# Shaping a nanobody against ribosomal protein bS18

The surface this nanobody covers is a patch of short helices and loops, where isoleucine, leucine and phenylalanine side chains lie beside a histidine and a rim rich in lysine and arginine. It belongs to the small ribosomal subunit protein bS18 from Candidatus Berkelbacteria.

Target sequence: MRKKCIFCQHKVTAIDFKETALLGRFLSSWAKIKPARENGTCAKHQRKLKLAIKNARFMGLMPFTKG

Starting nanobody: QVQLQESGGGLVQAGGSLRLSCAASGNTSGLLVMGWYRQAPGKERELVASIFSGGNTNYADSVKGRFTISRDNAKNTVYLQMNSLKPEDTAVYYCAAIDVRLLRSLYVGEDSYNYWGQGTQVTVSS

Co-folded model of the target and the binder:
């Protein structure tokens, strides 16, 4: 039927950086943020996802890229 | 590994109210979305309402202003308060949930729901 971005469906305005189980689904095995097409996000929510992951990394809740 | 159990369905006169409940049990910590679908005889199953783990809600246009979805995280239970019921609301109502641990894409639809209850009948008489 009609698929939509899960954040658009629920009118999410901000993605909680503390929801690390959700955010972790959208990192590669090298801990790089996956692109919007691979994640299935609209451009607006991809930017919010990146911001949430960046904040989670800064707070020590998620890894930066692996070397 | 997650079981959903609906309750609260029944027969009600038009204009009346019902409250559906859906209790989740098992490994419930990963439930990102919980919601309600309904299917009337001869029709496709349709989303009624869903609630994100953070509390944000989504409603079908046909039920906005009449139905309210809510979630009690401590009880792993979701509720659908149905007010101002109409005969066209008659259907089997199914509780369903999306498990973040199984999520592959943020583009979601009916096929993204991993767990489904057995359904509860709601019948609205005129």
């Amino acid at each position: 039927m009609r698929k939509k971005c899960i954040f658009c469906q629920h009118k999410v305005t901000a993605i909680d950086f503390k929801e690390t189980a959700l955010l972790g689904r959208f990192l590669s095995s090298w801990a790089k943020i996956k692109p919007a097409r691979e994640n299935g996000t609209c451009a607006k929510h991809q930017r919010k996802l990146k911001l949430a992951i960046k904040n989670a990394r800064f707070m020590g809740l998620m890894p930066f890229t692996k070397g | 590994q997650v079981q959903l159990q609906e309750s609260g369905g029944g027969l009600v006169q038009a204009g009346g109210s019902l409250r559906l409940s859906c209790a989740a049990s098992g490994n419930t910590s990963g439930l990102l979305v919980m919601g309600w679908y309904r299917q009337a005889p001869g029709k496709e199953r349709e989303l009624v309402a869903s609630i994100f783990s953070g509390g944000n809600t989504n409603y079908a246009d046909s039920v906005k202003g009449r139905f309210t979805i809510s979630r009690d995280n401590a009880k792993n239970t979701v509720y659908l308060q149905m007010n101002s019921l109409k005969p066209e609301d008659t259907a089997v109502y199914y509780c369903a949930a999306i498990d973040v641990r199984l999520l592959r894409s943020l583009y979601v639809g009916e096929d993204s729901y991993n767990y489904w209850g057995q359904g509860t009948q709601v019948t609205v008489s005129s």

Every structure here is computed, and every verdict on binding comes from a prediction rather than a measurement. Residues are numbered sequentially along each chain, without an antibody numbering scheme.

In the starting model, the nanobody's CDR1 and CDR2 loops gather around target Ile6 and His10, while CDR3 runs along the target backbone near Lys4 and Gly40. Each round mutates the parent sequence, meaning the best design so far.

## Round 1: F52A, N56Y, N58Y, L106F

With F52A, N56Y, N58Y and L106F, predicted binding is greatly reduced. In the parent sequence, binder Phe52 rests against target Ile6, Phe7 and His10, both asparagines touch that histidine, and binder Leu106 nestles against target Ile6, Phe7, Phe26 and Thr41. The variant cannot be placed reliably. Removing one ring while crowding in three others may spoil the fit, but no single mutation can be blamed.

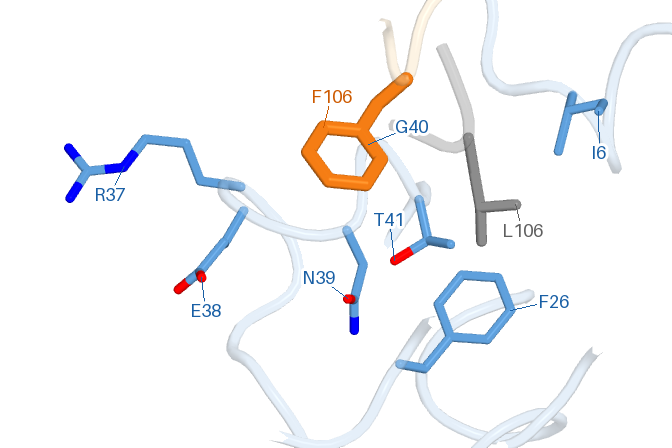
L106F near target Ile6, Phe26 and Thr41, with the old side chain in gray, the new one in orange and target residues in blue. Only one of the repeated predictions is pictured each time, with dashes for its possible hydrogen bonds; the text counts only contacts that most of the models share.

## Round 2: F52G, Y107I

The pair F52G and Y107I comes out far behind in the prediction. Glycine strips away the binder's ring at 52, and isoleucine replaces a tyrosine that lies against target Lys4 and Gly40. No trustworthy complex emerges, so lost hydrophobic packing is only a likely explanation.

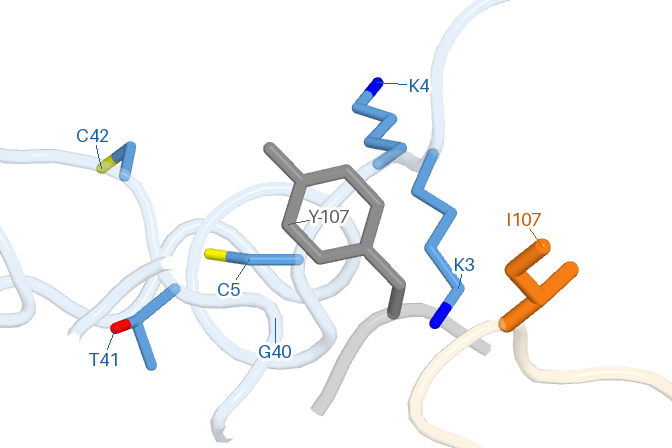
Y107I beside target Lys3, Lys4 and Gly40.

## Round 3: S50K, R101F

Combining S50K with R101F gives a poorer predicted binder. Binder Ser50 hydrogen bonds to target His10, whereas binder Arg101 only grazes target Arg25. The variant's position is uncertain, but a long, positive lysine may fit badly where a small hydroxyl meets the histidine.

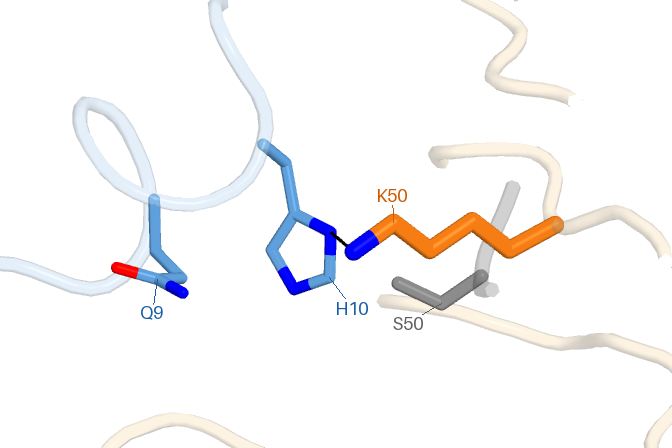
S50K next to target Gln9 and His10.

## Round 4: L106M, Y107E

After L106M and Y107E, predicted affinity increases. Binder Met106 keeps the leucine's packing and its backbone hydrogen bonds to target Ile6 and Asn39, and its longer, flexible chain also reaches target Leu22. Binder Glu107 retains the tyrosine's contacts and adds target Lys3, setting a negative charge beside two lysines. Either change could account for the gain, and both enter the parent sequence.

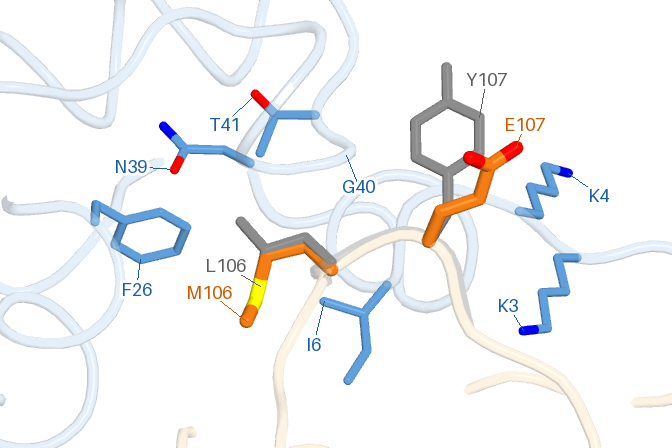
L106M and Y107E among target Lys3, Lys4, Ile6 and Phe26.

## Round 5: L32S, S53T, M106P, E110L

The set L32S, S53T, M106P and E110L is disfavored by the calculation. Binder Pro106 touches target Arg37 but gives up the methionine's hydrophobic contacts and backbone bonds, which fits proline's lack of an amide hydrogen. Binder Ser32 loses the leucine's packing against target Ile6 and Leu22. The hydrogen bond from binder position 53 moves from target Glu19 to Arg25, and binder Leu110 finds no lasting partner. The losses at 32 and 106 seem the likeliest causes.

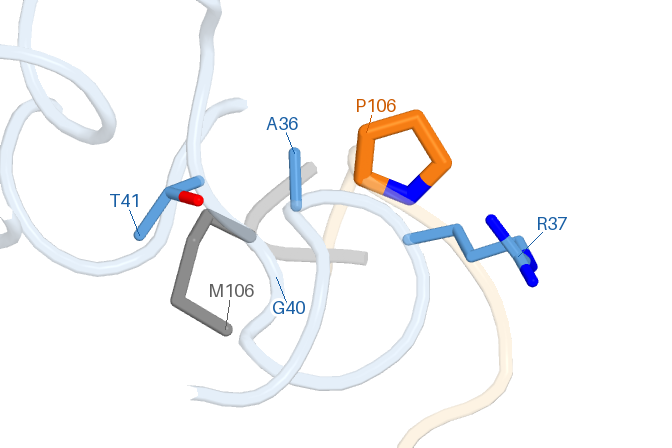
M106P near target Ala36, Arg37 and Thr41, with the old binder laid onto the new pose.

## Round 6: L31I, S105D

L31I and S105D leave predicted binding essentially unchanged. Binder position 31 has no stable contact with either side chain. Binder Asp105 sits more closely against target Asn39 and Gly40 than the serine does, but binder Glu107 stops packing against that glycine. The effects may cancel, and neither mutation is kept.

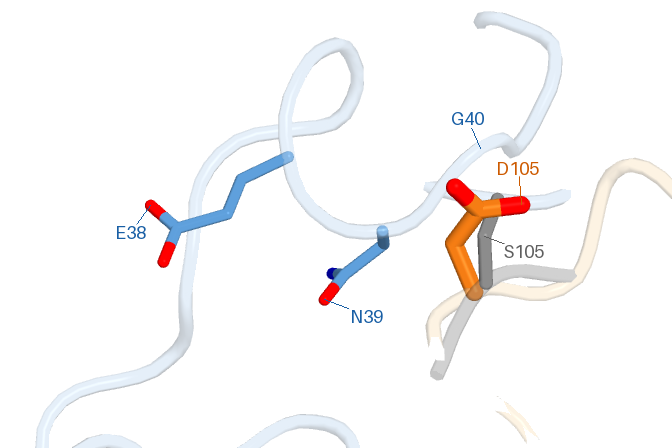
S105D alongside target Glu38, Asn39 and Gly40.

## Round 7: S53L, G54R

S53L with G54R comes out about level in the prediction. Binder Arg54 forms salt bridges with target Asp16 and Glu19, while binder Leu53 forfeits the serine's hydrogen bond to that glutamate. Surface charge pairs compete with water and often yield little, which may apply here. The parent sequence stands.

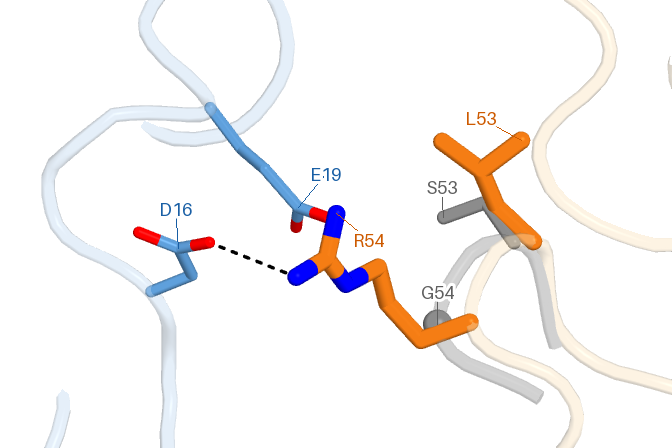
G54R and S53L facing target Asp16 and Glu19.

## Round 8: N56E, E110P

N56E and E110P are neither favored nor disfavored by the calculation. Binder Glu56 lies against target His10 and Val12 just as the asparagine does, and proline at 110 loses only a faint touch on target Met1. Binder Lys64 no longer sits near the like charge of target Lys11, to no evident benefit. Both mutations are dropped.

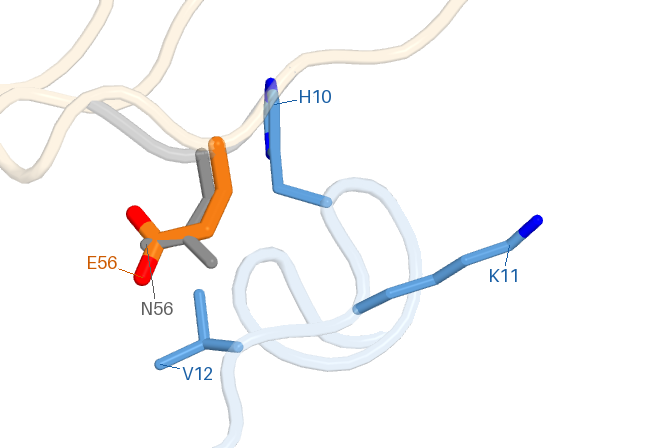
N56E beside target His10, Lys11 and Val12.

## Round 9: T57N, E110M

With T57N and E110M, predicted affinity holds roughly steady. Binder residue 57 merely brushes target Gln9 and His10 before and after, and binder Met110 makes no persistent contact. These changes appear too peripheral to matter and are not carried forward.

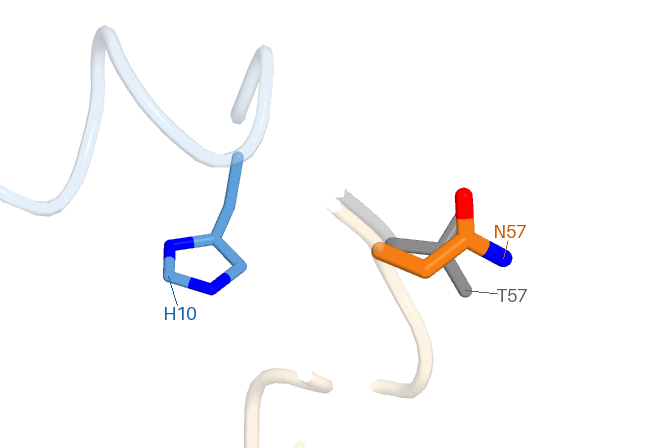
T57N near target His10.

## Round 10: F52D, E107W

F52D plus E107W makes a far poorer predicted binder. In the parent sequence, binder Phe52 covers target Ile6, Phe7, His10 and Val12, a mostly nonpolar site where burying aspartate should be costly. Tryptophan at 107 also removes the negative charge beside target Lys3 and Lys4. Without a dependable model of the variant, both explanations remain inferences.

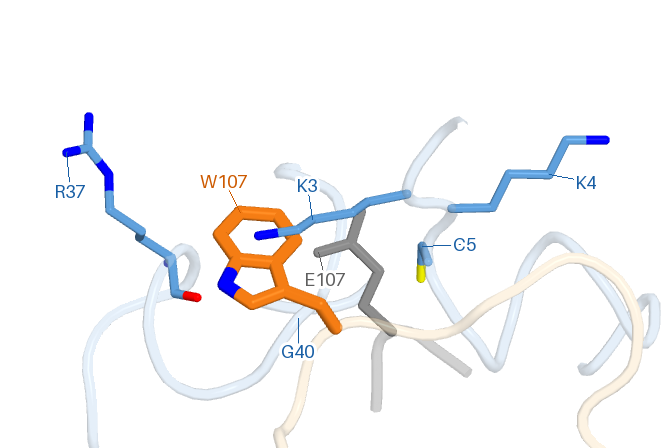
E107W near target Lys3, Lys4, Arg37 and Gly40.

## Round 11: F52H, E107G

Under F52H and E107G, predicted affinity decreases sharply, and no convincing binding mode is found. Histidine keeps a ring at binder position 52, but perhaps one too small and polar for target Ile6 and Phe7. Glycine at 107 leaves no side chain to meet the target's lysines and may also loosen CDR3.

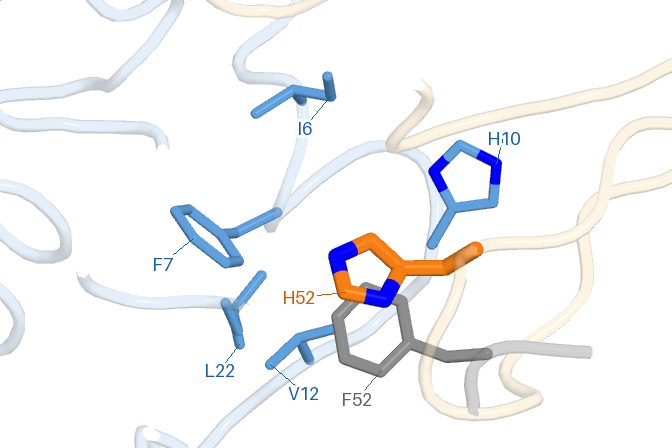
F52H among target Ile6, Phe7, His10, Val12 and Leu22.

## Round 12: S50L, N56L, T57D, N58L

Together, S50L, N56L, T57D and N58L are strongly disfavored by the calculation. The original polar residues face target Gln9, His10 and Val12, and leucine cannot reproduce the hydrogen bond from binder Ser50. The variant has no well-defined placement, but this edge of the site may be poorly suited to a cluster of greasy side chains.

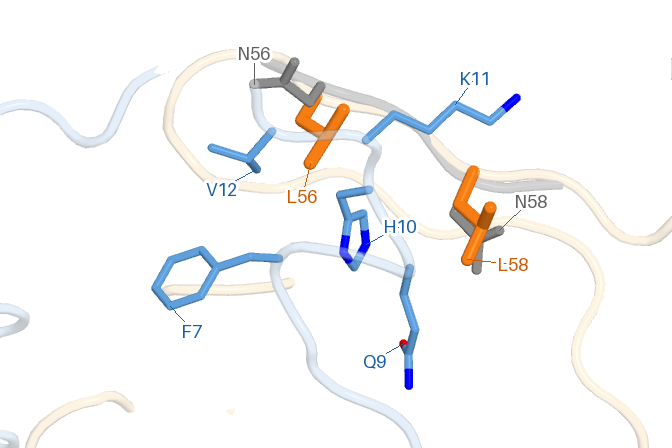
N56L and N58L near target Gln9, His10 and Val12, with the variant laid onto the earlier design's pose.

## Round 13: T57H, I98D

T57H and I98D put the design far behind in the prediction. The contacts do not explain this: binder Thr57 only skims target Gln9 and His10, binder Ile98 hardly reaches target Ile6, and the new arrangement is unresolved. A charge at the base of CDR3 might disturb the loop itself.

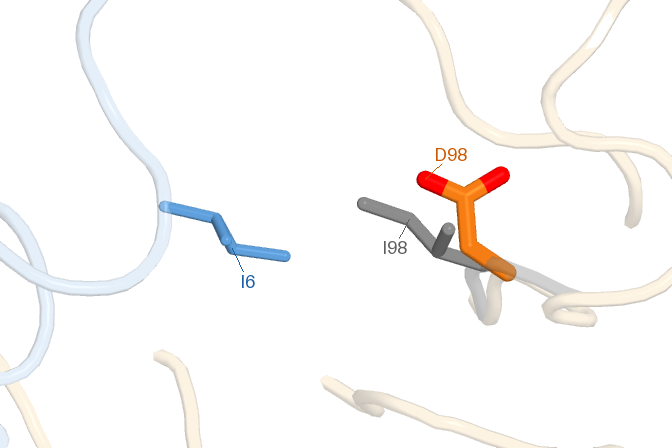
I98D near target Ile6, with the variant laid onto the earlier design's pose.

## Round 14: N58D, V100L, L103T, E107R

With N58D, V100L, L103T and E107R, predicted binding is improved. Binder Asp58 trades packing against target His10 for a hydrogen bond to Gln9. Binder Leu100 extends its reach from target Ala21 and Leu22 to Arg25, and binder Thr103 preserves a backbone bond to that arginine.

Binder Arg107 still lies along target Lys3 and Lys4, now bonding to the backbone of Lys3 in place of Gly40, so a negative charge seems not to be essential here. Elsewhere, binder Leu32 parts from target Leu22, and binder Val108 loses its bond to target Gln9. The credit cannot be divided, and all four mutations join the parent sequence.

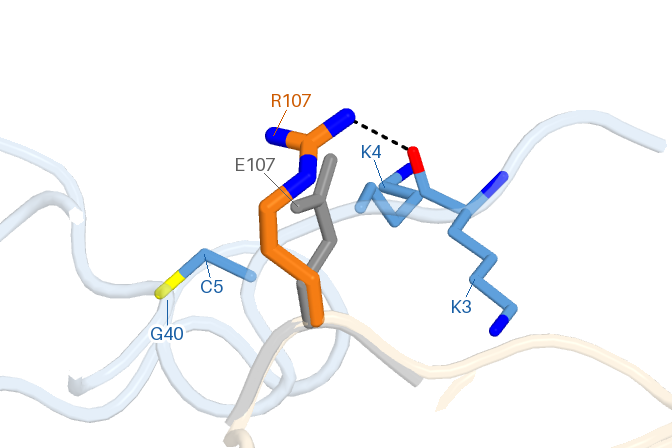
E107R beside target Lys3, Lys4, Cys5 and Gly40.

## Round 15: I98M, S105R

I98M and S105R yield a much poorer predicted binder. Binder Ile98 only lightly touches target Ile6, as binder Ser105 does target Asn39 and Gly40, and the variant cannot be positioned with confidence. The contacts offer no clear reason, though the longer side chains may upset the shape of CDR3.

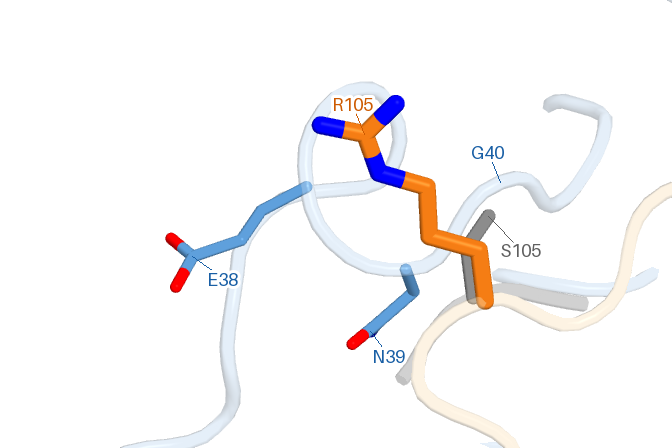
S105R alongside target Glu38, Asn39 and Gly40.

## Round 16: S53F, G54L

The pair S53F and G54L comes out ahead in the prediction. In the current parent sequence, neither position holds a steady contact. Binder Phe53 now leans on target Glu19 and Leu22 and binder Leu54 grazes the glutamate, although binder Asn56 slips off target Val12. Added nonpolar coverage of this helix plausibly helps, but the two mutations are not tested separately. Both are kept.

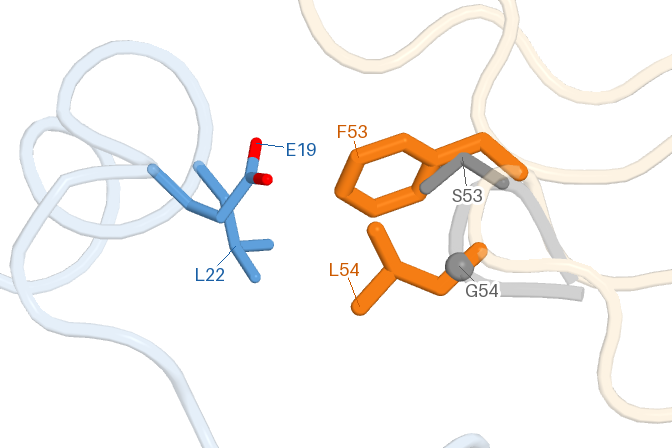
S53F and G54L facing target Glu19 and Leu22.

## Round 17: L100V, R107E

The reversions L100V and R107E are favored by the calculation. The nanobody shifts on the target: binder residue 100 leaves target Ala21 and Leu22 to sit against Arg25, Phe26 and Asn39, and its backbone bond moves from Arg25 to Lys34. Binder Glu107 stays with target Lys3 and Lys4 but lets go of Gly40.

In the binder's CDR1, the backbones of Ser29 and Leu31 now bond to target Arg25, and Leu32 meets target Phe26. Some contacts disappear, including the hydrogen bond from binder Asp58 to target Gln9. Better charge matching may contribute, but the gain could belong to the whole rearrangement. This variant becomes the parent sequence.

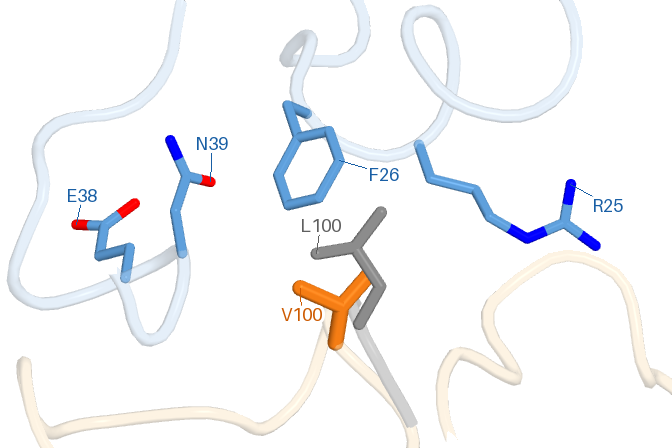
L100V near target Arg25, Phe26 and Asn39, with the old binder laid onto the new pose.

## Round 18: S29D, F52I, D58S, I98V

After S29D, F52I, D58S and I98V, predicted affinity decreases steeply. Binder Ile52 still touches target Phe7 and His10 but loses the ring's contacts with Ile6, Val12 and Leu22. Binder Asp29 keeps the backbone bond to target Arg25, binder Ser58 bonds to the backbone of target Gln9, and binder Val98 loses a marginal contact. The shrunken footprint at 52 is the most visible cause, though position 98 may share the blame.

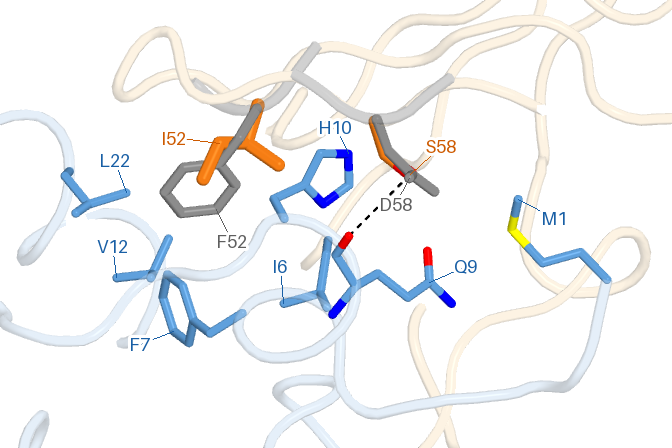
F52I and D58S among target Ile6, Phe7, Gln9, His10 and Val12.

## The final design

The best design is the parent sequence from round 17, a far better predicted binder than the start, with a confidently modelled interface. It carries S53F, G54L, N58D, L103T, L106M and Y107E.

Final nanobody: QVQLQESGGGLVQAGGSLRLSCAASGNTSGLLVMGWYRQAPGKERELVASIFFLGNTDYADSVKGRFTISRDNAKNTVYLQMNSLKPEDTAVYYCAAIDVRLTRSMEVGEDSYNYWGQGTQVTVSS

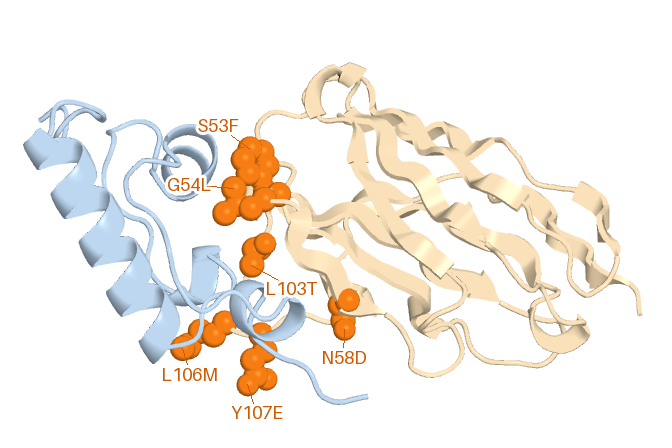
The whole final complex, with the target in pale blue, the binder in pale orange and side chains that differ from the start as orange spheres.

## What this target wants from a binder

The predictions favor a hydrophobic center built on binder Phe52, which in the final model spans target Ile6, Phe7, His10, Val12 and Leu22. Bulky nonpolar residues at binder positions 53 and 54 extend the cover around target Leu22, while binder Leu32 and Val100 meet target Phe26. Small polar residues at binder positions 50, 56 and 58 suit the edge formed by target Gln9 and His10.

Along CDR3, the models favor backbone pairing, finally from binder Ser105, Met106 and Val108, with the flexible methionine now against target Ala36, Arg37 and Cys42. Binder Glu107 and Asp111 complement the target's lysines, the aspartate through a salt bridge to Lys3, although arginine at 107 also appears in an improved design.

The calculations argue against replacing binder Phe52 or Ile98, enlarging Ser50, or placing arginine at 105 or proline at 106. Each of these changes comes only alongside others, so the warnings are inferences, with the most consistent evidence pointing to keeping phenylalanine at 52.